# A nanobody against an HPt domain

The surface this nanobody covers is mostly helical. A stretch near the target's N-terminus mixes acidic and hydrophobic side chains, and a later helix adds small polar residues and an aromatic ring. The target is an HPt domain-containing protein from Candidatus Marinimicrobia. All structures and binding effects here are predicted by a model, and none has been measured.

Target sequence: MTEDYLNDPEFIIIRREYLDDLRAKAPENLASAQAGNFEPVRTFGHNLKGNGTSFGFQRISELGADIEKAAIEGAQDILLDRLPKLIEFLGEVTL

Starting nanobody: EVQLVESGGGLVQAGGSLRLSCVASGITISDRALAWYRQPPGNERDWVATIFSTKTIYADSVKGRFTVSRDNAKNTLYLQMNSLEPEDTATYYCWDYGTRIWGQGTLVTVSS

Modelled complex:
């Protein structure tokens, strides 16, 4: 079990800090996408894609992959769909 | 009061190695959850690695290249960075989850 520690009390604190960091960053990245500034959004998506599963959040990694790809391609309509979905997910998760 | 002081940054060629130190005072680092973060120029601070209990987890971008360790006798957390890439250029910070204190940071520049 590679994920045995996900519910360890100490790791839950670490997972909360990760979620709180994303909660602060996600609205700023939505604003960047709305303004057509895709480079920081690409970096954000890349980090979500690579790191979400390490904190036990497969959905964050999946949204991150979509966000990274859309930012690379300049697909603003996809970014304006996916970033609100990320924000909604972050608001619904409780640890 | 609690302080974390990073050192060991500098200029290094791509493919090279560098070891960063984070010396703690006001806390004992053994058994504490601690992290390394980095802030690339002009970008937001990103998570690099976390050590807690007997476990260490790493950002996907650094897995296999970076290793966290601690030396309890020196009250020091280390970040060993191998196979460095230009994208690793950043100011590196250590973070204590318990006190929520940052260090001042140490700059790493990786040239191609």

Numbering is sequential along each chain and follows no antibody scheme. Mutations are always in the binder, and each trial is compared with the running best, initially the starting nanobody.

## CDR2 and the target's N-terminal stretch

Ala33 in CDR1 rests against target Glu10 and Ile14, and Lys55 in CDR2 against target Tyr5. What comes of Ala33 to Ser with Lys55 to Phe?

The pair is computed to be unfavorable. Neither new residue holds a steady contact, and the binder shifts, losing framework contacts with target Lys25 and Asn47. That shift may explain the setback.

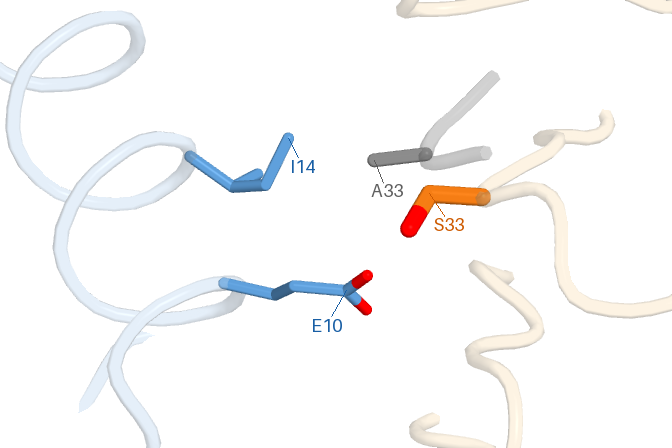
Ala33 to Ser near target Glu10 and Ile14, with the old side chain gray, the new one orange and target residues blue. In every panel, a dashed line is a polar contact in that particular model; some don't hold up in repeat predictions, and the text doesn't count them.

Phe52 sits among target Tyr5, Glu10, Phe11 and Ile14, Tyr58 grazes target Ser54, and Arg100 in CDR3 forms a salt bridge with target Glu17. How do Phe52 to Tyr, Tyr58 to Trp and Arg100 to Phe fare?

They are computed to be strongly unfavorable, and the model cannot place the binder reliably. An added hydroxyl in a largely hydrophobic site could contribute, as could the lost charge pair.

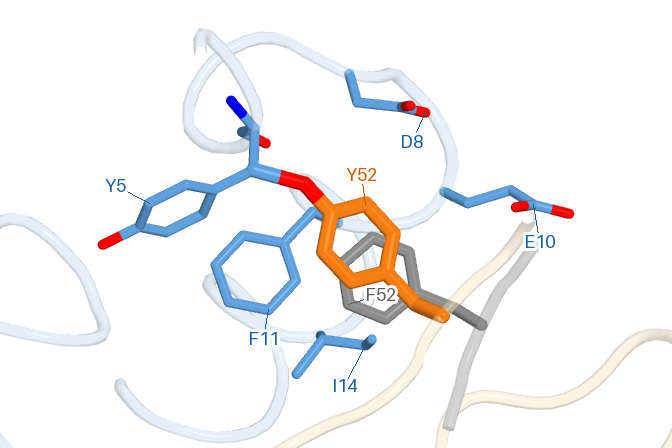
Phe52 to Tyr among target Tyr5, Asp8, Glu10, Phe11 and Ile14.

What about Phe52 to Ile with Arg100 to Gln, altering that same packing and salt bridge?

This combination is computed to be very unfavorable, with no dependable binding geometry. In this design, giving up both ring and charge may leave too little to anchor the binder.

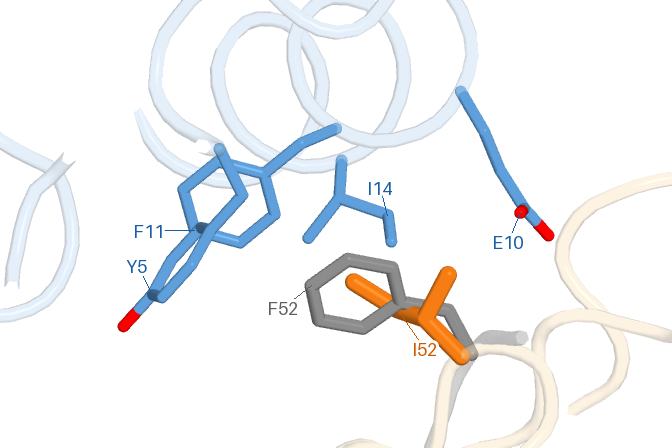
Phe52 to Ile, overlaid on the earlier pose, with target Tyr5, Glu10, Phe11 and Ile14.

Lys55 touches target Tyr5, while Ile57 lies against the target's aromatic Tyr5, Phe11 and Phe55. What follows from Lys55 to Phe and Ile57 to Val?

The effect is computed to be sharply unfavorable, and the binder's position becomes uncertain. Valine, one carbon shorter, may underfill the space between the rings.

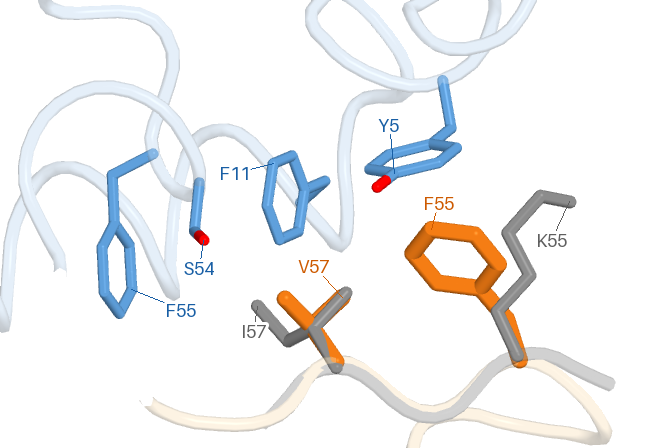
Ile57 to Val and Lys55 to Phe, overlaid on the earlier pose, with target Tyr5, Phe11, Ser54 and Phe55.

## The acidic residues and their neighbors

Ala33 contacts target Glu10 and Ile14, and Ser53 in CDR2 hydrogen-bonds to that glutamate. How does the design respond to Ala33 to Ser and Ser53 to Lys?

The change is computed to be favorable, and both mutations enter the running best. Ser33 hydrogen-bonds to target Glu10 while still touching Ile14, and Lys53 forms a salt bridge with target Asp8. A hydroxyl and a positive charge plausibly suit these carboxylates, though their contributions cannot be separated.

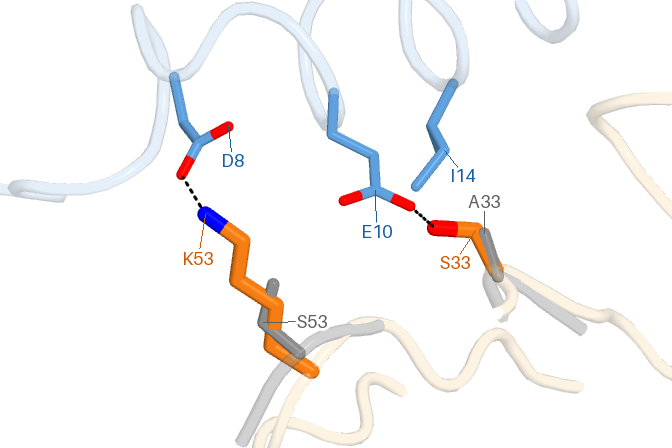
Ala33 to Ser and Ser53 to Lys beside target Asp8, Glu10 and Ile14.

Ile57 meets the target's aromatic cluster, Tyr58 now has no steady partner, and Tyr97 in CDR3 lies against target Ile14 and Glu17. What do Ile57 to Leu, Tyr58 to Thr and Tyr97 to Arg do?

Together they are computed to be strongly unfavorable. Arg97 gains a salt bridge with target Glu17, and Thr58 brushes target Ser54. However, Leu57 misses target Phe55 and Ser33 loses its contacts, which may outweigh the gains.

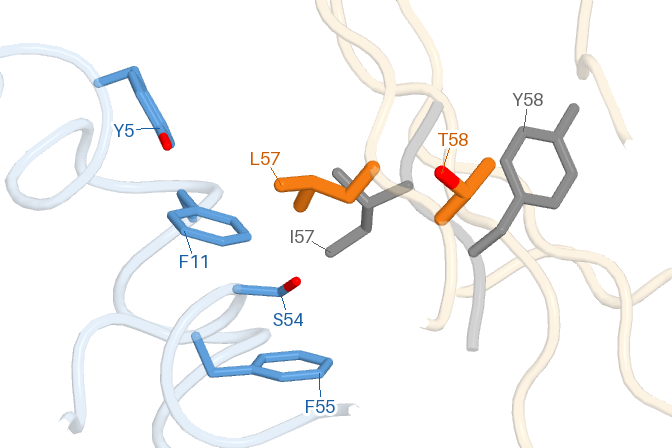
Ile57 to Leu and Tyr58 to Thr near target Tyr5, Phe11, Ser54 and Phe55.

Thr50 in CDR2 touches target Ile14, Lys55 touches target Tyr5, and Tyr58 lacks a lasting contact. What is the effect of Thr50 to Asp, Lys55 to Pro and Tyr58 to Trp?

This set is computed to be highly unfavorable, and no reliable complex emerges. A carboxylate probably suits the hydrophobic isoleucine poorly, and proline may distort the loop.

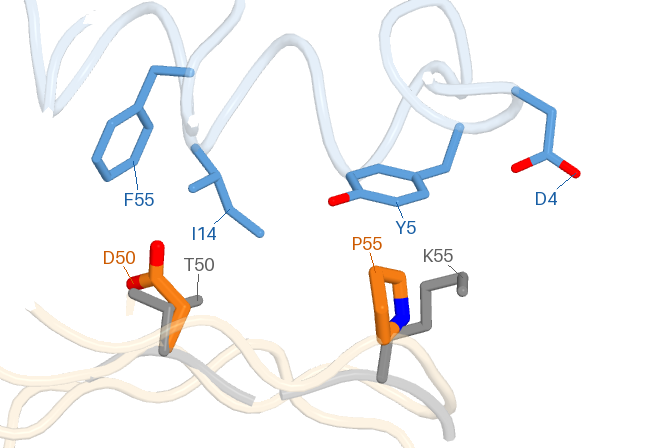
Lys55 to Pro and Thr50 to Asp, overlaid on the earlier pose, with target Asp4, Tyr5, Ile14 and Phe55.

## CDR2 across both target helices

Phe52 contacts target Tyr5, Phe11 and Ile14, Ala59 grazes target Asn51, and Arg100 pairs with target Glu17. Where do Phe52 to Ile, Ala59 to Asn and Arg100 to Gln lead?

They are computed to be favorable, and all three join the running best. Ile52 lies against target Asp8, Glu10 and Phe11, Asn59 meets target Gly50, and Gln100 has no steady contact. New hydrogen bonds link binder Asn43 to target Thr43 and the Tyr58 backbone to target Ser54, suggesting a reseated binder. Ile52 and Gln100 fared badly earlier, so their effect appears to depend on one or more of Ser33, Lys53 and Asn59.

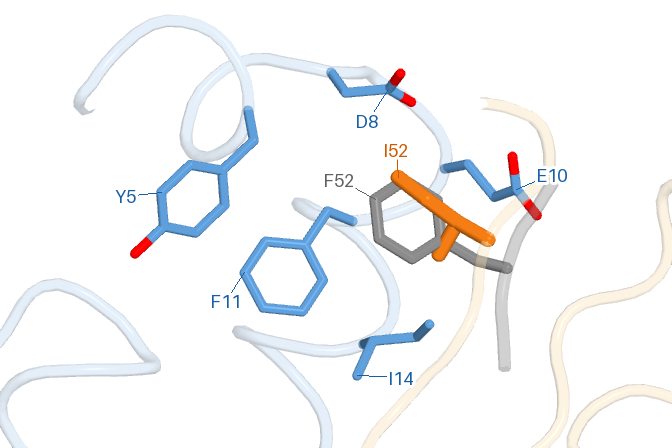
Phe52 to Ile among target Tyr5, Asp8, Glu10, Phe11 and Ile14.

Asp31 in CDR1 brushes target Glu10, Ser33 hydrogen-bonds to it, and the Tyr58 backbone bonds to target Ser54. How do Asp31 to Tyr, Ser33 to Arg and Tyr58 to Arg turn out?

The result is computed to be markedly unfavorable. Tyr31 finds no steady partner, and Arg58 keeps the backbone bond. Arg33 lies against target Glu10 and Ile14 without forming a salt bridge, so it may add bulk while forfeiting serine's hydrogen bond.

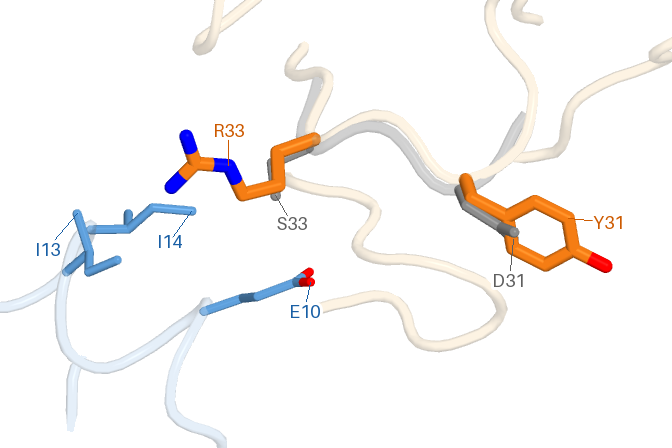
Ser33 to Arg and Asp31 to Tyr near target Glu10, Ile13 and Ile14.

Arg32 grazes target Glu10, Ile57 contacts target Tyr5, Phe11 and Ser54, and Tyr58 bonds to that serine through its backbone. What happens with Arg32 to Val, Ile57 to Arg and Tyr58 to Leu?

The trio is computed to be very unfavorable, leaving the binding mode unresolved. Burying arginine's charge in a hydrophobic site is one plausible cost.

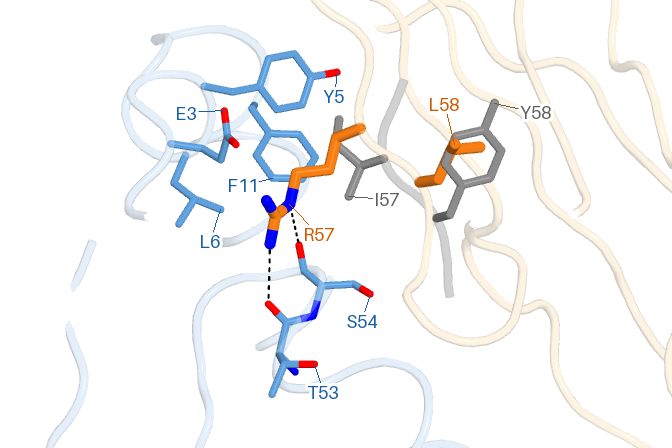
Ile57 to Arg and Tyr58 to Leu near target Tyr5, Phe11, Thr53 and Ser54.

## CDR1 and CDR3 around target Glu10 and Ile14

Ser33 and the Lys53 backbone both hydrogen-bond to target Glu10. What do Ser33 to Ala and Lys53 to Pro bring?

Their effect is computed to be strongly unfavorable, without a trustworthy pose. Alanine lacks the hydroxyl and proline the backbone NH, so the glutamate probably loses both donors.

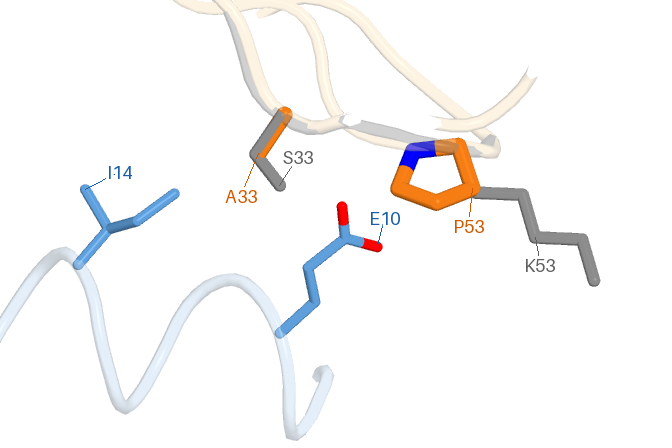
Ser33 to Ala and Lys53 to Pro, overlaid on the earlier pose, with target Glu10 and Ile14.

Ser33 bonds to target Glu10, Ile57 meets target Tyr5, Phe11 and Ser54, and Tyr97 touches target Ile14. How do Ser33 to Val, Ile57 to Val and Tyr97 to Phe compare?

Although chemically modest, they are computed to be highly unfavorable, and the binder has no clear placement. The lost serine hydroxyl and reduced packing at 57 could both matter.

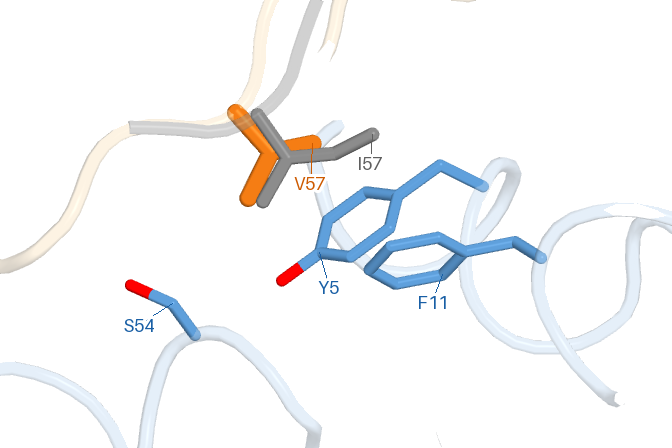
Ile57 to Val beside target Tyr5, Phe11 and Ser54.

With Ser33 bonded to target Glu10 and Ile52 against target Asp8, Glu10 and Phe11, what follows from Ser33 to Ala and Ile52 to Phe?

Restoring these starting residues is computed to be sharply unfavorable. Ala33 only skims target Ile14, and Phe52 touches target Asp8 and Phe11. Lys53 regains its salt bridge with target Asp8, apparently too little to offset both positions losing Glu10.

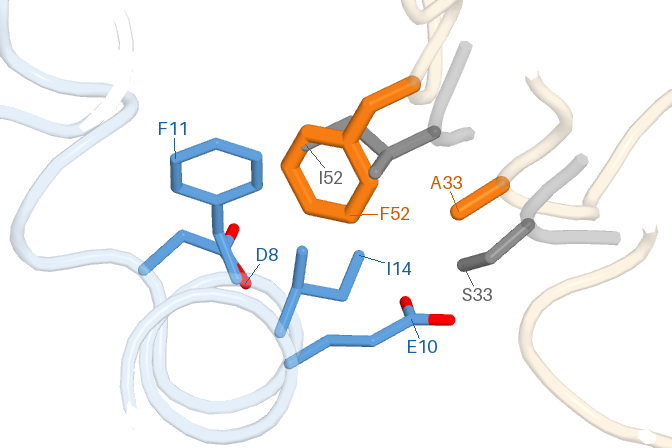
Ile52 to Phe and Ser33 to Ala with target Asp8, Glu10, Phe11 and Ile14.

Asp31 lightly touches target Glu10, and Tyr97 rests against target Ile14. What results from Asp31 to Tyr and Tyr97 to Arg?

This pairing is computed to be strongly unfavorable. Tyr31 makes no lasting contact, while Arg97 keeps target Ile14 and forms a salt bridge with Glu17. As in the earlier Arg97 variant, Ser33 loses its bond to target Glu10, possibly the greater cost.

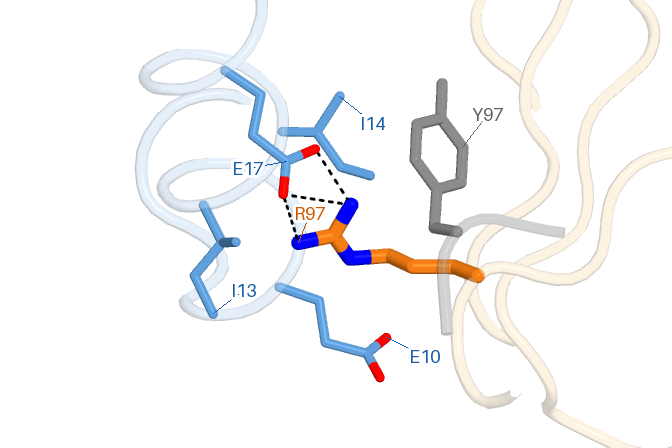
Tyr97 to Arg near target Glu10, Ile13, Ile14 and Glu17.

## The surface around target Glu10 and Phe11

Ser33 hydrogen-bonds to target Glu10, and Ile52 contacts target Asp8, Glu10 and Phe11. How does the design take Ser33 to Leu with Ile52 to Thr?

The exchange is computed to be very unfavorable, and the model settles on no convincing complex. Leucine cannot replace serine's hydrogen bond, and threonine probably offers target Phe11 too little hydrophobic surface.

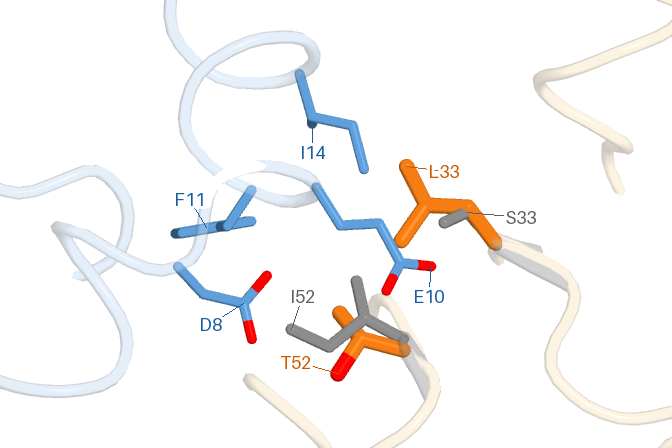
Ile52 to Thr and Ser33 to Leu, overlaid on the earlier pose, with target Asp8, Glu10, Phe11 and Ile14.

Ser33 bonds to target Glu10, Thr54 brushes target Asp8, and Ile57 lies against target Tyr5, Phe11 and Ser54. What about Ser33 to Gln, Thr54 to Ser and Ile57 to Asn?

These are computed to be markedly unfavorable, with the binder's orientation in doubt. Glutamine may be too long to stand in for serine, and asparagine too polar for the aromatic site.

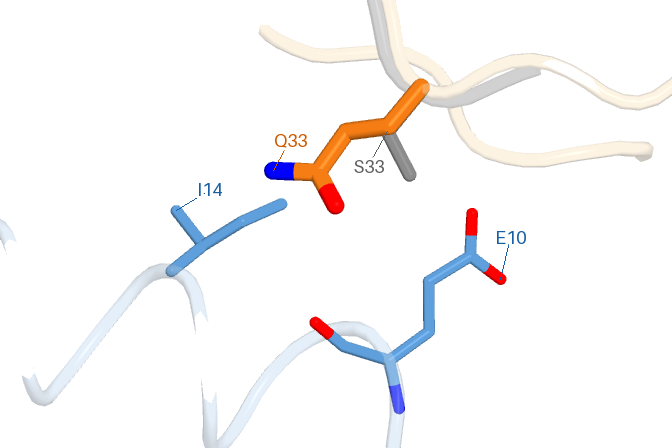
Ser33 to Gln, overlaid on the earlier pose, with target Glu10 and Ile14.

Ser33 donates its hydrogen bond to target Glu10, and Tyr97 contacts target Ile14. What do Ser33 to Gly and Tyr97 to Ile produce?

The outcome is computed to be highly unfavorable. Gly33 bonds to target Glu10 through its backbone, and Ile97 touches Glu10 and Ile14, so local contacts do not explain it. Lost framework contacts with target Thr43 and Asn47 may contribute.

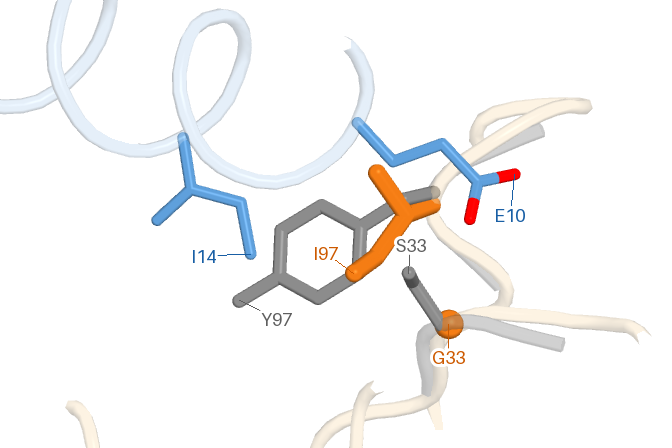
Tyr97 to Ile and Ser33 to Gly, with the old binder overlaid on the new pose, near target Glu10 and Ile14.

Ile52 meets target Asp8, Glu10 and Phe11, and Lys55 touches target Tyr5. How do Ile52 to Leu and Lys55 to Phe fare?

The pair is computed to be favorable, and both mutations are kept. Leu52 contacts target Glu10 and Phe11, while binder Phe55 spreads across target Tyr5, Asp8 and Phe11. Ile57 trades target Ser54 for target Phe55. Fuller hydrophobic packing is a likely reason, but Lys55 to Phe appeared in two unfavorable variants, so any benefit seems to depend on its surroundings.

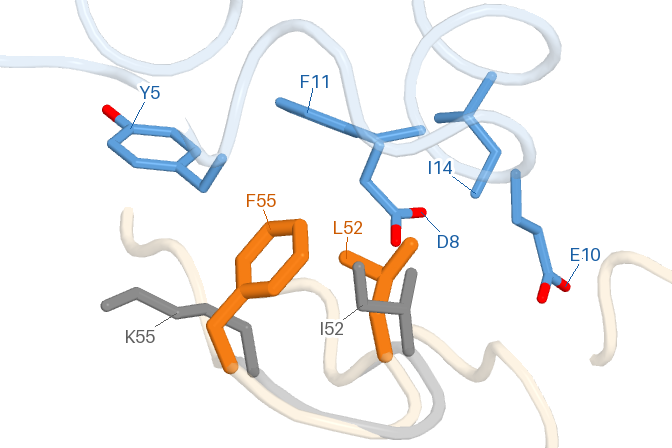
Ile52 to Leu and Lys55 to Phe with target Tyr5, Asp8, Glu10, Phe11 and Ile14.

## What the target asks of a binder

That last design is the overall best, computed to be far more favorable than the start, with a confidently predicted interface. It carries Ala33 to Ser, Phe52 to Leu, Ser53 to Lys, Lys55 to Phe, Ala59 to Asn and Arg100 to Gln.

Final nanobody: EVQLVESGGGLVQAGGSLRLSCVASGITISDRSLAWYRQPPGNERDWVATILKTFTIYNDSVKGRFTVSRDNAKNTLYLQMNSLEPEDTATYYCWDYGTQIWGQGTLVTVSS

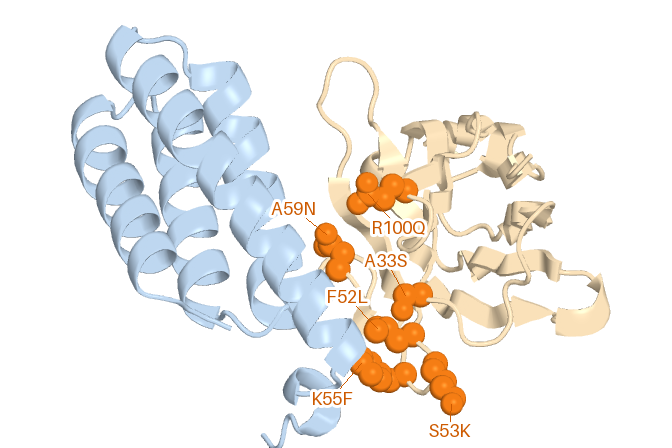
The final complex, with the target pale blue, the binder pale orange and side chains that differ from the start as orange spheres.

The predictions favor hydrophobic cover for the target's Tyr5, Phe11 and Phe55, supplied jointly by binder leucine at 52, phenylalanine at 55 and isoleucine at 57. They also favor a small hydrogen-bond donor, Ser33, facing target Glu10, and Tyr97 against target Ile14. Along the later helix, binder Asn43 and the backbones of Tyr58 and Asp60 hydrogen-bond to target Arg42, Thr43, Ser54 and Gly50, while Trp47 covers target Asn51, Ser54 and Phe55.

Because every trial combines mutations, advice on single positions is inference. The predictions disfavor replacing Ser33 or Ile57, placing polar groups at 52 or a charge at 50, and putting proline at 53 or 55. They give no reason to sacrifice the Glu10 hydrogen bond for a salt bridge to target Asp8 or Glu17, neither of which the final design makes.